Engineer: This site on a gammaproteobacterial phosphoenolpyruvate carboxylase mixes greasy helix and loop surfaces with charges of both signs. How does a minibinder cover the first while accommodating the second?

The target sequence is QDNCQQNLPLHIAPVRFASWMGGDRDGNPNVTHQITQEVLWLSRWQAADLYLRDIENLRWELSIQSCSEEMVQAIGSPHPEPYREYLRATRERLKATRHWLAQRLQGLEADDSNVIKSKDELLQPLLLCYRSLIDSNLPEIANGQLLDFFYRVNCFGIVLL

The starting binder is SDENELKIEILLEILEIFIEEAKEAIQEYEDVYKEYREYKKNGDGNNKEIEREYKRALKIIEDFITFIARIIIPIIKLIIKIQ

Predicted structure:
């Protein structure tokens, strides 16, 4: 049907802000850079905080034992709750990211070794979970909260960058 | 101070940008919602895959509006603090 719906009608969400940051401005460039950096960190903190809630909800929902051989290799062994175990690392990186941003917003230095620095670093663990659920013949679960979270990261991801 | 007035001016420009992004997202939500309502009215509105796609699109747009609001609120709070 011609009017059923448009798949993924969302555009790159913060395109206007990125374009604004690239614009030429008169005045005090140190003040402009300071404020722009603060808003960028604030936006990234909000994204990390939302994704942290999403990953915890997802880990709680995925109490499934069935998984792919790819998942077993990613964890390093069979596990009774492979999705929860596999996503633990992603959760810890999201915590580290939110913490680093909070420290920078307070003018403090913090270790960035565990910080998520691109949206792909969040998308790839979610894709592995998706493939594993499809391989396990669980498409209803794969196309539920996991797919919703994947699309949020894909649409909002510029803020983490 | 003059520096504080410059900071507020910059924050207001940034705020306007995020408000415009929110306005566009709200319009997109309304457009998709109208399409979904027409789909449901037409008597063949029981295809589970099509309904799932509409609901997913609406949820993603709603989540984006919520995300933008979470950026706008701290910017407003910062403007108030500087004043």
């Amino acid at each position: 049907q011609d009017n059923c719906q448009q798949n993924l009608p969302l555009h790159i969400a913060p395109v206007r802000f990125a374009s604004w940051m690239g614009g030429d401005r008169d005045g005090n460039p140190n003040v402009t850079h300071q404020i722009t950096q603060e808003v960028l960190w604030l936006s990234r903190w909000q994204a990390a905080d939302l994704y942290l809630r999403d990953i915890e909800n997802l880990r709680w929902e995925l109490s499934i034992q069935s998984c792919s051989e790819e998942m077993v290799q990613a964890i390093g062994s069979p596990h009774p709750e492979p999705y929860r175990e596999y996503l633990r690392a992603t959760r810890e990186r999201l915590k580290a990211t939110r913490h680093w941003l909070a420290q920078r917003l307070q003018g403090l230095e913090a270790d960035d070794s565990n910080v998520i620095k691109s949206k792909d670093e969040l998308l790839q663990p979610l894709l592995l979970c998706y493939r594993s659920l499809i391989d396990s013949n669980l498409p209803e679960i794969a196309n539920g909260q996991l797919l919703d979270f994947f699309y949020r990261v894909n649409c909002f991801g510029i803020v983490l960058l | 101070s003059d520096e504080n007035e410059l900071k507020i001016e910059i924050l207001l420009e940034i705020l306007e940008i995020f408000i415009e992004e929110a306005k566009e997202a709200i319009q997109e939500y309304e457009d998709v919602y109208k399409e979904y309502r027409e789909y449901k009215k037409n008597g063949d509105g029981n295809n589970k895959e099509i309904e799932r796609e509409y609901k997913r699109a609406l949820k993603i747009i709603e989540d984006f509006i919520t995300f933008i609001a979470r950026i706008i609120i701290p910017i407003i709070k910062l403007i108030i603090k500087i004043q």

Analyst: We can compare mutants with the current lead, initially that starting design. All structures and outcomes here are computed, not measured.

Engineer: Take L6I with E53F. In the binder's first helix, L6 rests on target V31; in its second, E53 has no lasting partner.

Analyst: The mutant is a far poorer predicted binder, with no reliable placement on the target. Branching near the backbone or an exposed aromatic ring could be responsible.

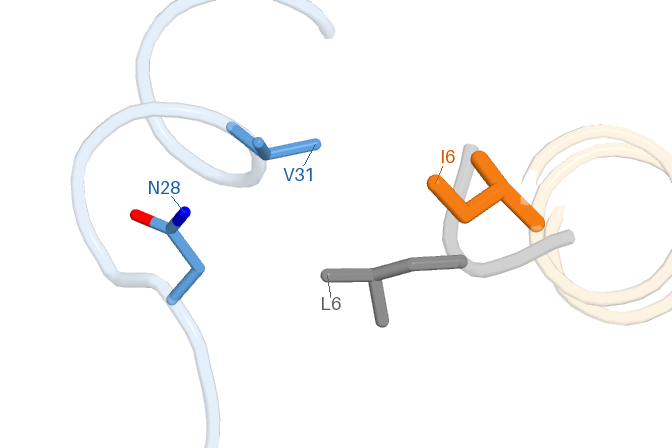
Binder mutation L6I overlaid on the lead's pose near target N28 and V31, with the old side chain gray, the new orange and target residues blue. Each close-up shows one of several predicted models, with close polar atoms joined by dashes; only those that persist from model to model count as bonds in the text.

Engineer: What about E13V with F18W? Binder E13 hydrogen-bonds to target W20 and forms a salt bridge with R25, while binder F18 meets target F17.

Analyst: That makes a much poorer predicted binder, and its pose is uncertain. Valine cannot make those polar bonds, and tryptophan may be too bulky.

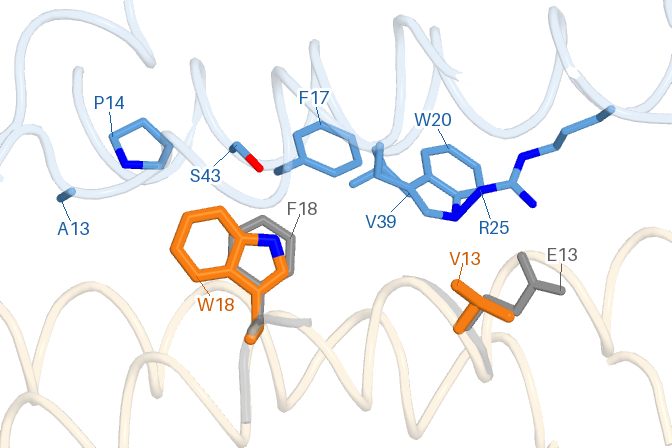
E13V and F18W overlaid on the lead's pose near target F17, W20 and R25.

Engineer: And I17N with R70T? Binder I17 lies against target R16, F17 and W20; binder R70 runs along Q46 and L50, near the like charge of R53.

Analyst: It is a poorer predicted binder. Of those target residues, N17 keeps only W20 and T70 just grazes Q46. Both probably cover too little surface.

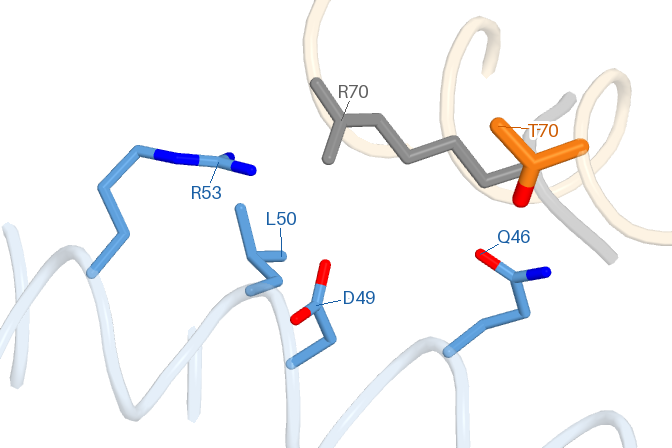
R70T beside target Q46, L50 and R53.

Engineer: Consider R56M with K59E. Binder R56 bonds to target N143's backbone, pairs with D148 and lies along L147 and Y151. Binder K59 sits near positive R152.

Analyst: A far poorer predicted binder results, without a trustworthy pose. Methionine cannot replace arginine's polar bonds, and glutamate might be repelled by target D148.

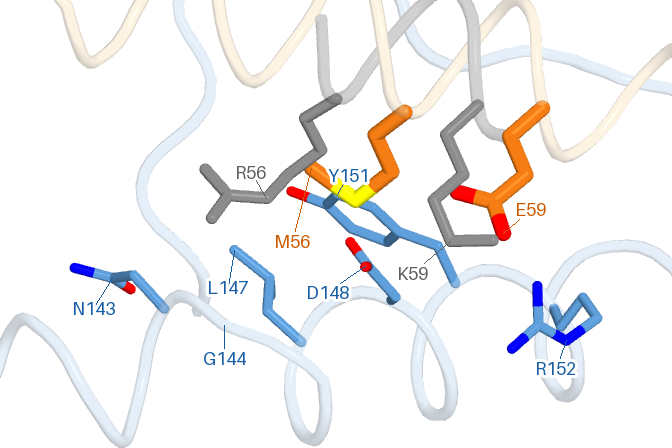
R56M and K59E near target N143, D148, Y151 and R152.

Engineer: How about I14N with I61K? Binder I14 nestles among target F17, W20 and V39, and I61 touches target P9.

Analyst: This too is a much poorer predicted binder, and no dependable complex emerges. Both mutations put polar groups against nonpolar surface, which is probably costly.

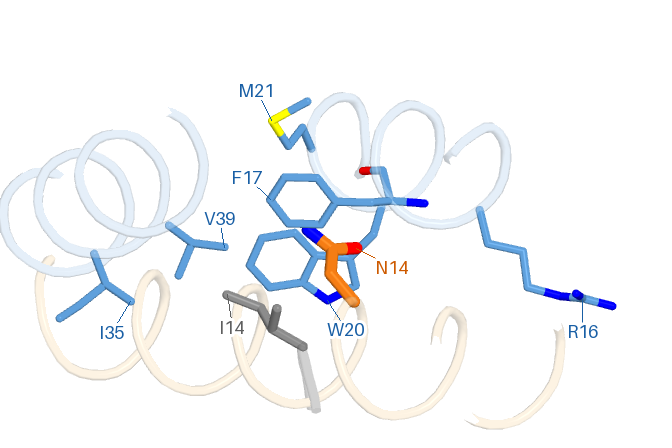
I14N overlaid on the lead's pose near target F17, W20 and V39.

Engineer: What of I10V with K59R? Binder I10 contacts target W20, V31, T32 and I35, and K59 again neighbors R152.

Analyst: The pair gives a better predicted binder and becomes the current lead. V10 retains target W20 and I35, while R59 forms a salt bridge with D148, which binder I60 now touches too. The bridge plausibly helps, though neither mutation is tested alone.

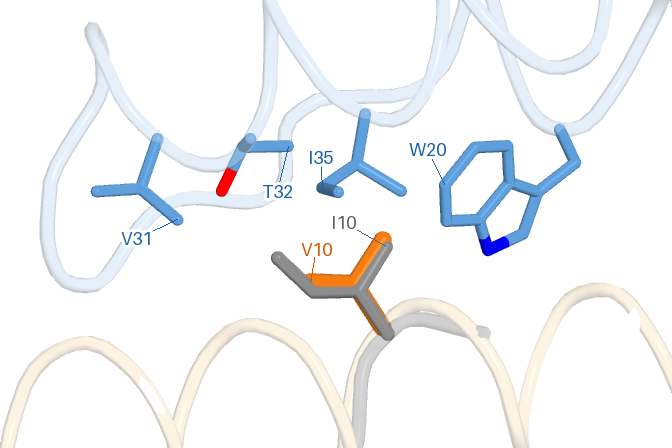
I10V among target W20, V31, T32 and I35.

Engineer: From that lead, try E21K with A57V. Binder E21 leans on target R16, and A57 on target P9.

Analyst: This one is a poorer predicted binder. The pose shifts: K21 meets target W20, V57 has no steady partner, and binder V10 and I14 lose W20. Repulsion between lysine and target R16 may contribute.

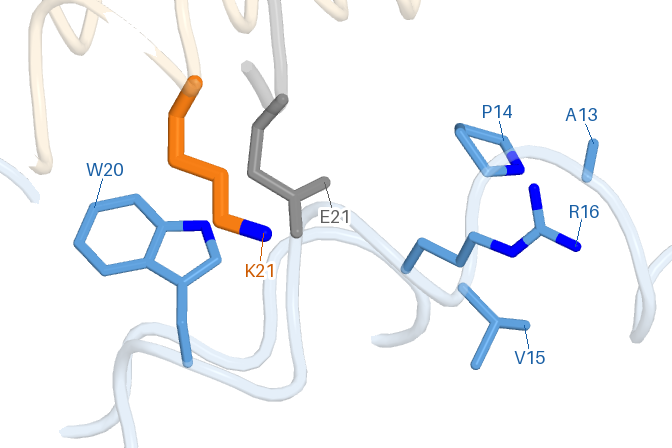
E21K near target R16 and W20.

Engineer: And R70Y with P74I? Binder R70 now hydrogen-bonds to target Q46 and pairs with D49, while P74 touches target L42.

Analyst: The mutant is a far poorer predicted binder and cannot be placed with confidence. Tyrosine cannot form the salt bridge, and isoleucine may crowd L42.

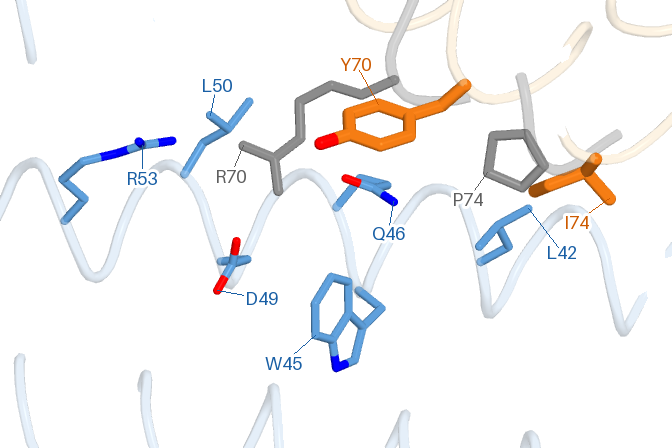
R70Y and P74I overlaid on the lead's pose near target L42, Q46 and D49.

Engineer: What happens with L11Q and F64Y? Binder L11 covers target I35, and F64 sits among target I12, A13, P14 and F156.

Analyst: They yield a much poorer predicted binder. Q11 still meets I35, but Y64 contacts V15, F17 and F156 and hydrogen-bonds to F17's backbone. The pose moves and first-helix contacts are lost, so the new bond may come at the expense of fit.

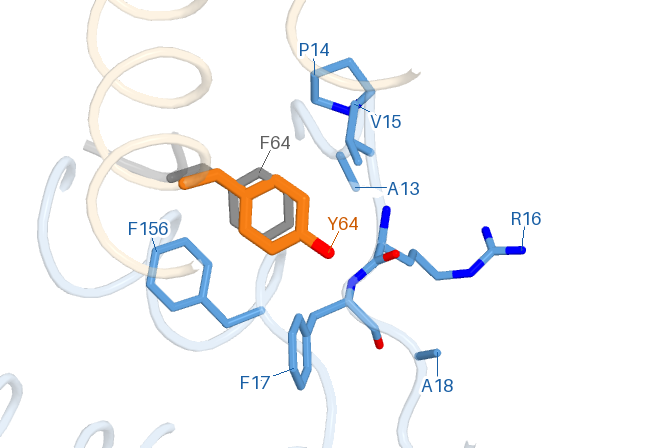
F64Y near target A13, P14, F17 and F156.

Engineer: Take E24Y with E53Y. Binder E24 pairs with target R16, and E53 now brushes target Q5 and Q6.

Analyst: That is a far poorer predicted binder. Y24 finds no regular partner, Y53 meets target N7, and binder I60 loses D148. The missing salt bridge may matter, but the contacts hardly explain so large a drop.

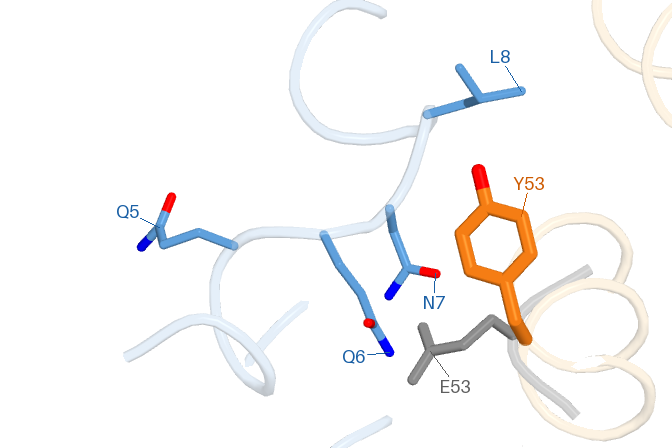
E53Y near target Q5, Q6 and N7.

Engineer: How about K7V with I60H? Binder K7 stretches over target V31 and I35; I60 fits against target L10, D148 and Y151.

Analyst: Together they make a much poorer predicted binder, with no credible pose. Valine lacks lysine's reach, and histidine may be too polar for isoleucine's place.

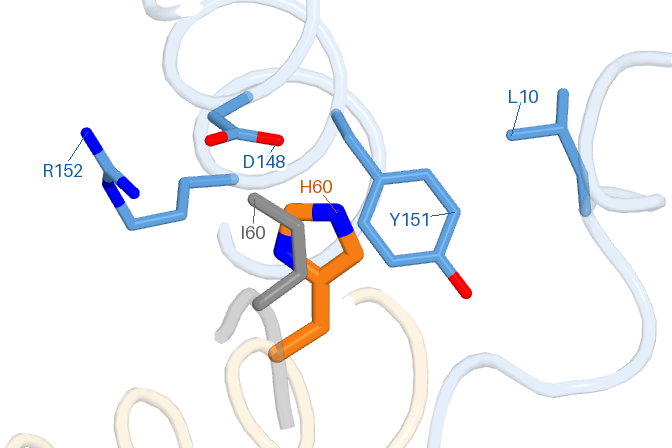
I60H near target L10, D148 and Y151.

Engineer: And D63A with P74G? Binder D63 forms a salt bridge with target R152, and P74 rests on L42.

Analyst: This mutant is a better predicted binder, so it becomes the current lead. A63 touches R152 without the bridge, and G74 only skims L42. Binder F18 gains target V39 and I71 gains L42 and Q46, while E3 and L6 leave V31. Smaller residues, or removing proline from the helix, may let the neighbors settle closer.

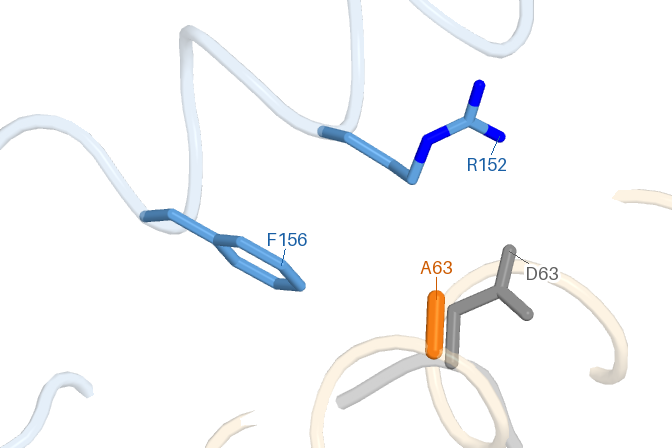
D63A beside target R152 and F156.

Engineer: On that background, what about A57E with I71L? Binder A57 grazes target L8 and L10; I71 contacts L42, S43 and Q46.

Analyst: It comes out a poorer predicted binder. E57 has no consistent contact. L71 keeps L42 and S43 and makes a backbone hydrogen bond with Q46, but binder R70 loses its own bond there. Leucine's shape may disturb that arrangement.

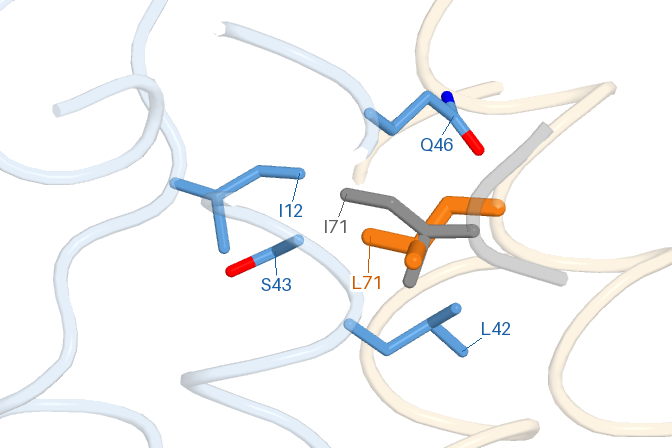
I71L near target L42, S43 and Q46.

Engineer: Consider K7N with A57V, where binder K7 spans target V31 and I35, and A57 lightly meets L8 and L10.

Analyst: The result is a poorer predicted binder. N7 reaches only I35, V57 skims target L8 and P9, and binder F18 loses V39. Lysine's long carbon chain may be useful, although A57V also appears in an earlier poorer mutant.

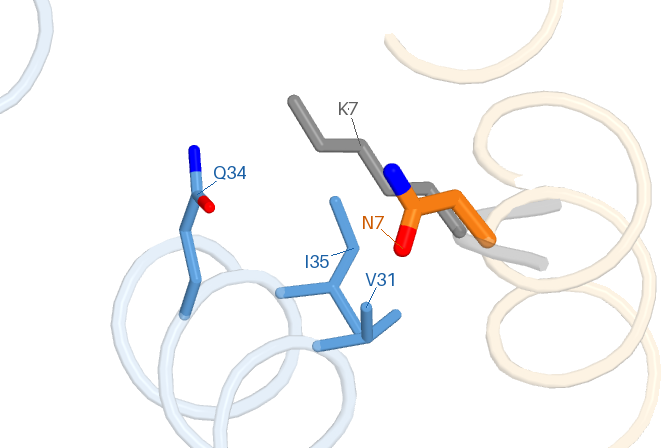
K7N near target V31 and I35.

Engineer: What of F18A with R70S? Binder F18 contacts target F17 and V39, and R70 engages Q46, D49 and L50.

Analyst: Here we get a far poorer predicted binder. A18 scarcely reaches F17, and S70 scarcely reaches Q46. Both seem too short, and every mutant replacing R70 fares worse, though always with another mutation present.

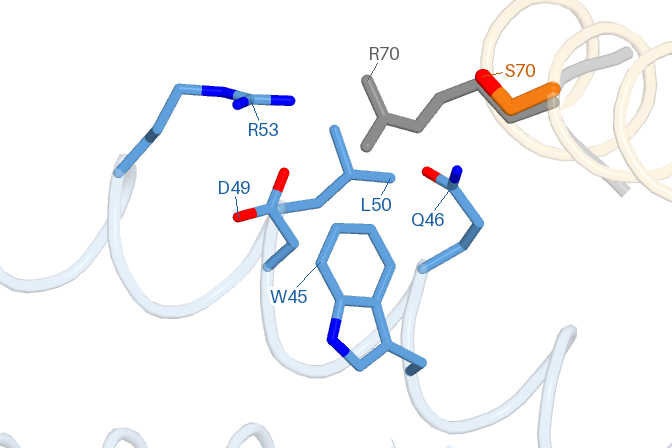
R70S near target Q46, D49 and L50.

Engineer: And I14T with F67W? Binder I14 touches target W20 and V39; F67 lies among target Q46, A47, L50 and F156.

Analyst: The combination is a much poorer predicted binder, lacking a believable pose. Threonine brings polarity to a greasy patch, as asparagine does, and tryptophan may crowd its site.

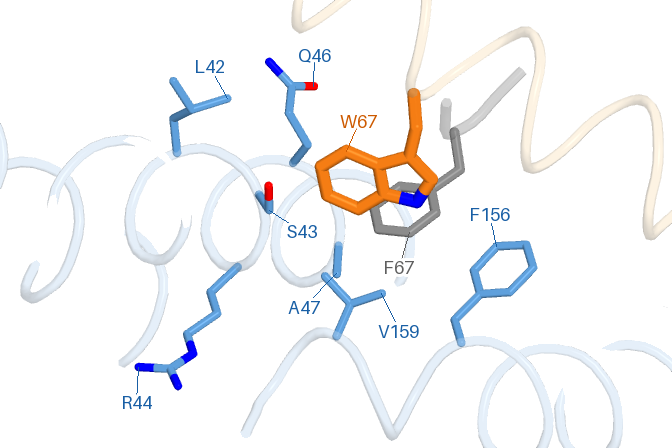
F67W overlaid on the lead's pose near target Q46, A47 and F156.

Engineer: Suppose F67W comes with E21M instead. Binder E21 now contacts target P14, and F67 sits as before.

Analyst: That is a poorer predicted binder. M21 grazes target A13. W67 hydrogen-bonds to S43's backbone and reaches L160 but loses F156, while binder F64 loses I12 and I71 loses L42. Tryptophan can apparently fit at some cost, suggesting that I14T contributes to the previous, larger drop.

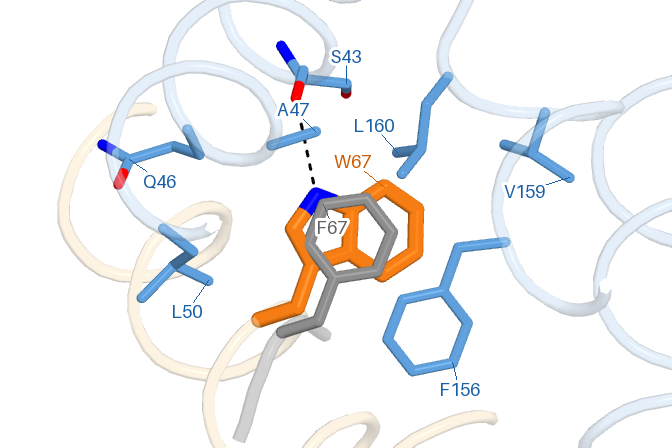
F67W among target S43, L50, F156 and L160.

Engineer: Which design comes out best overall?

Analyst: The one carrying I10V, K59R, D63A and P74G. It is a far better predicted binder than the start, with a confidently modelled interface.

Its sequence is SDENELKIEVLLEILEIFIEEAKEAIQEYEDVYKEYREYKKNGDGNNKEIEREYKRALRIIEAFITFIARIIIGIIKLIIKIQ

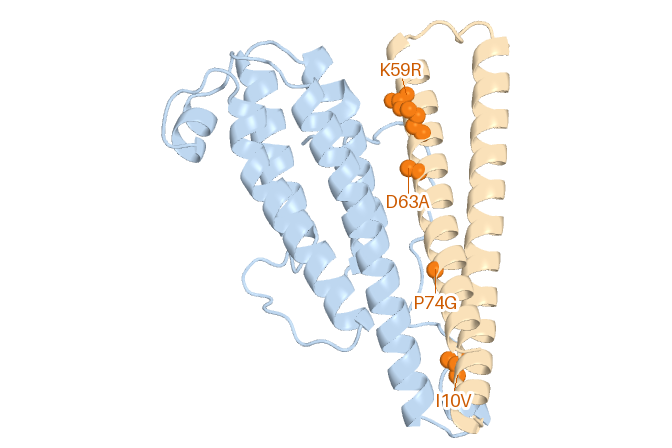
The final complex, with the target pale blue, the binder pale orange and side chains that differ from the start as orange spheres.

Engineer: So what does this target want from a binder?

Analyst: The mutations come in pairs, so individual preferences are inferred. On the first helix, the predictions favor nonpolar V10, L11, I14, I17 and F18 over the target's F17, W20, I35 and V39, flanked by a long K7 and an acidic E13 facing target R25.

On the second helix, they favor arginines at 56 and 59 for target D148, and at 70 for Q46 and D49. Phenylalanines at 64 and 67 meet target F156, isoleucines at 60, 61 and 71 extend the nonpolar face, and small residues suit 63 and 74.

They disfavor polar groups in the greasy contacts, shortening those arginines, and enlarging the phenylalanines, even when doing so adds a hydrogen bond.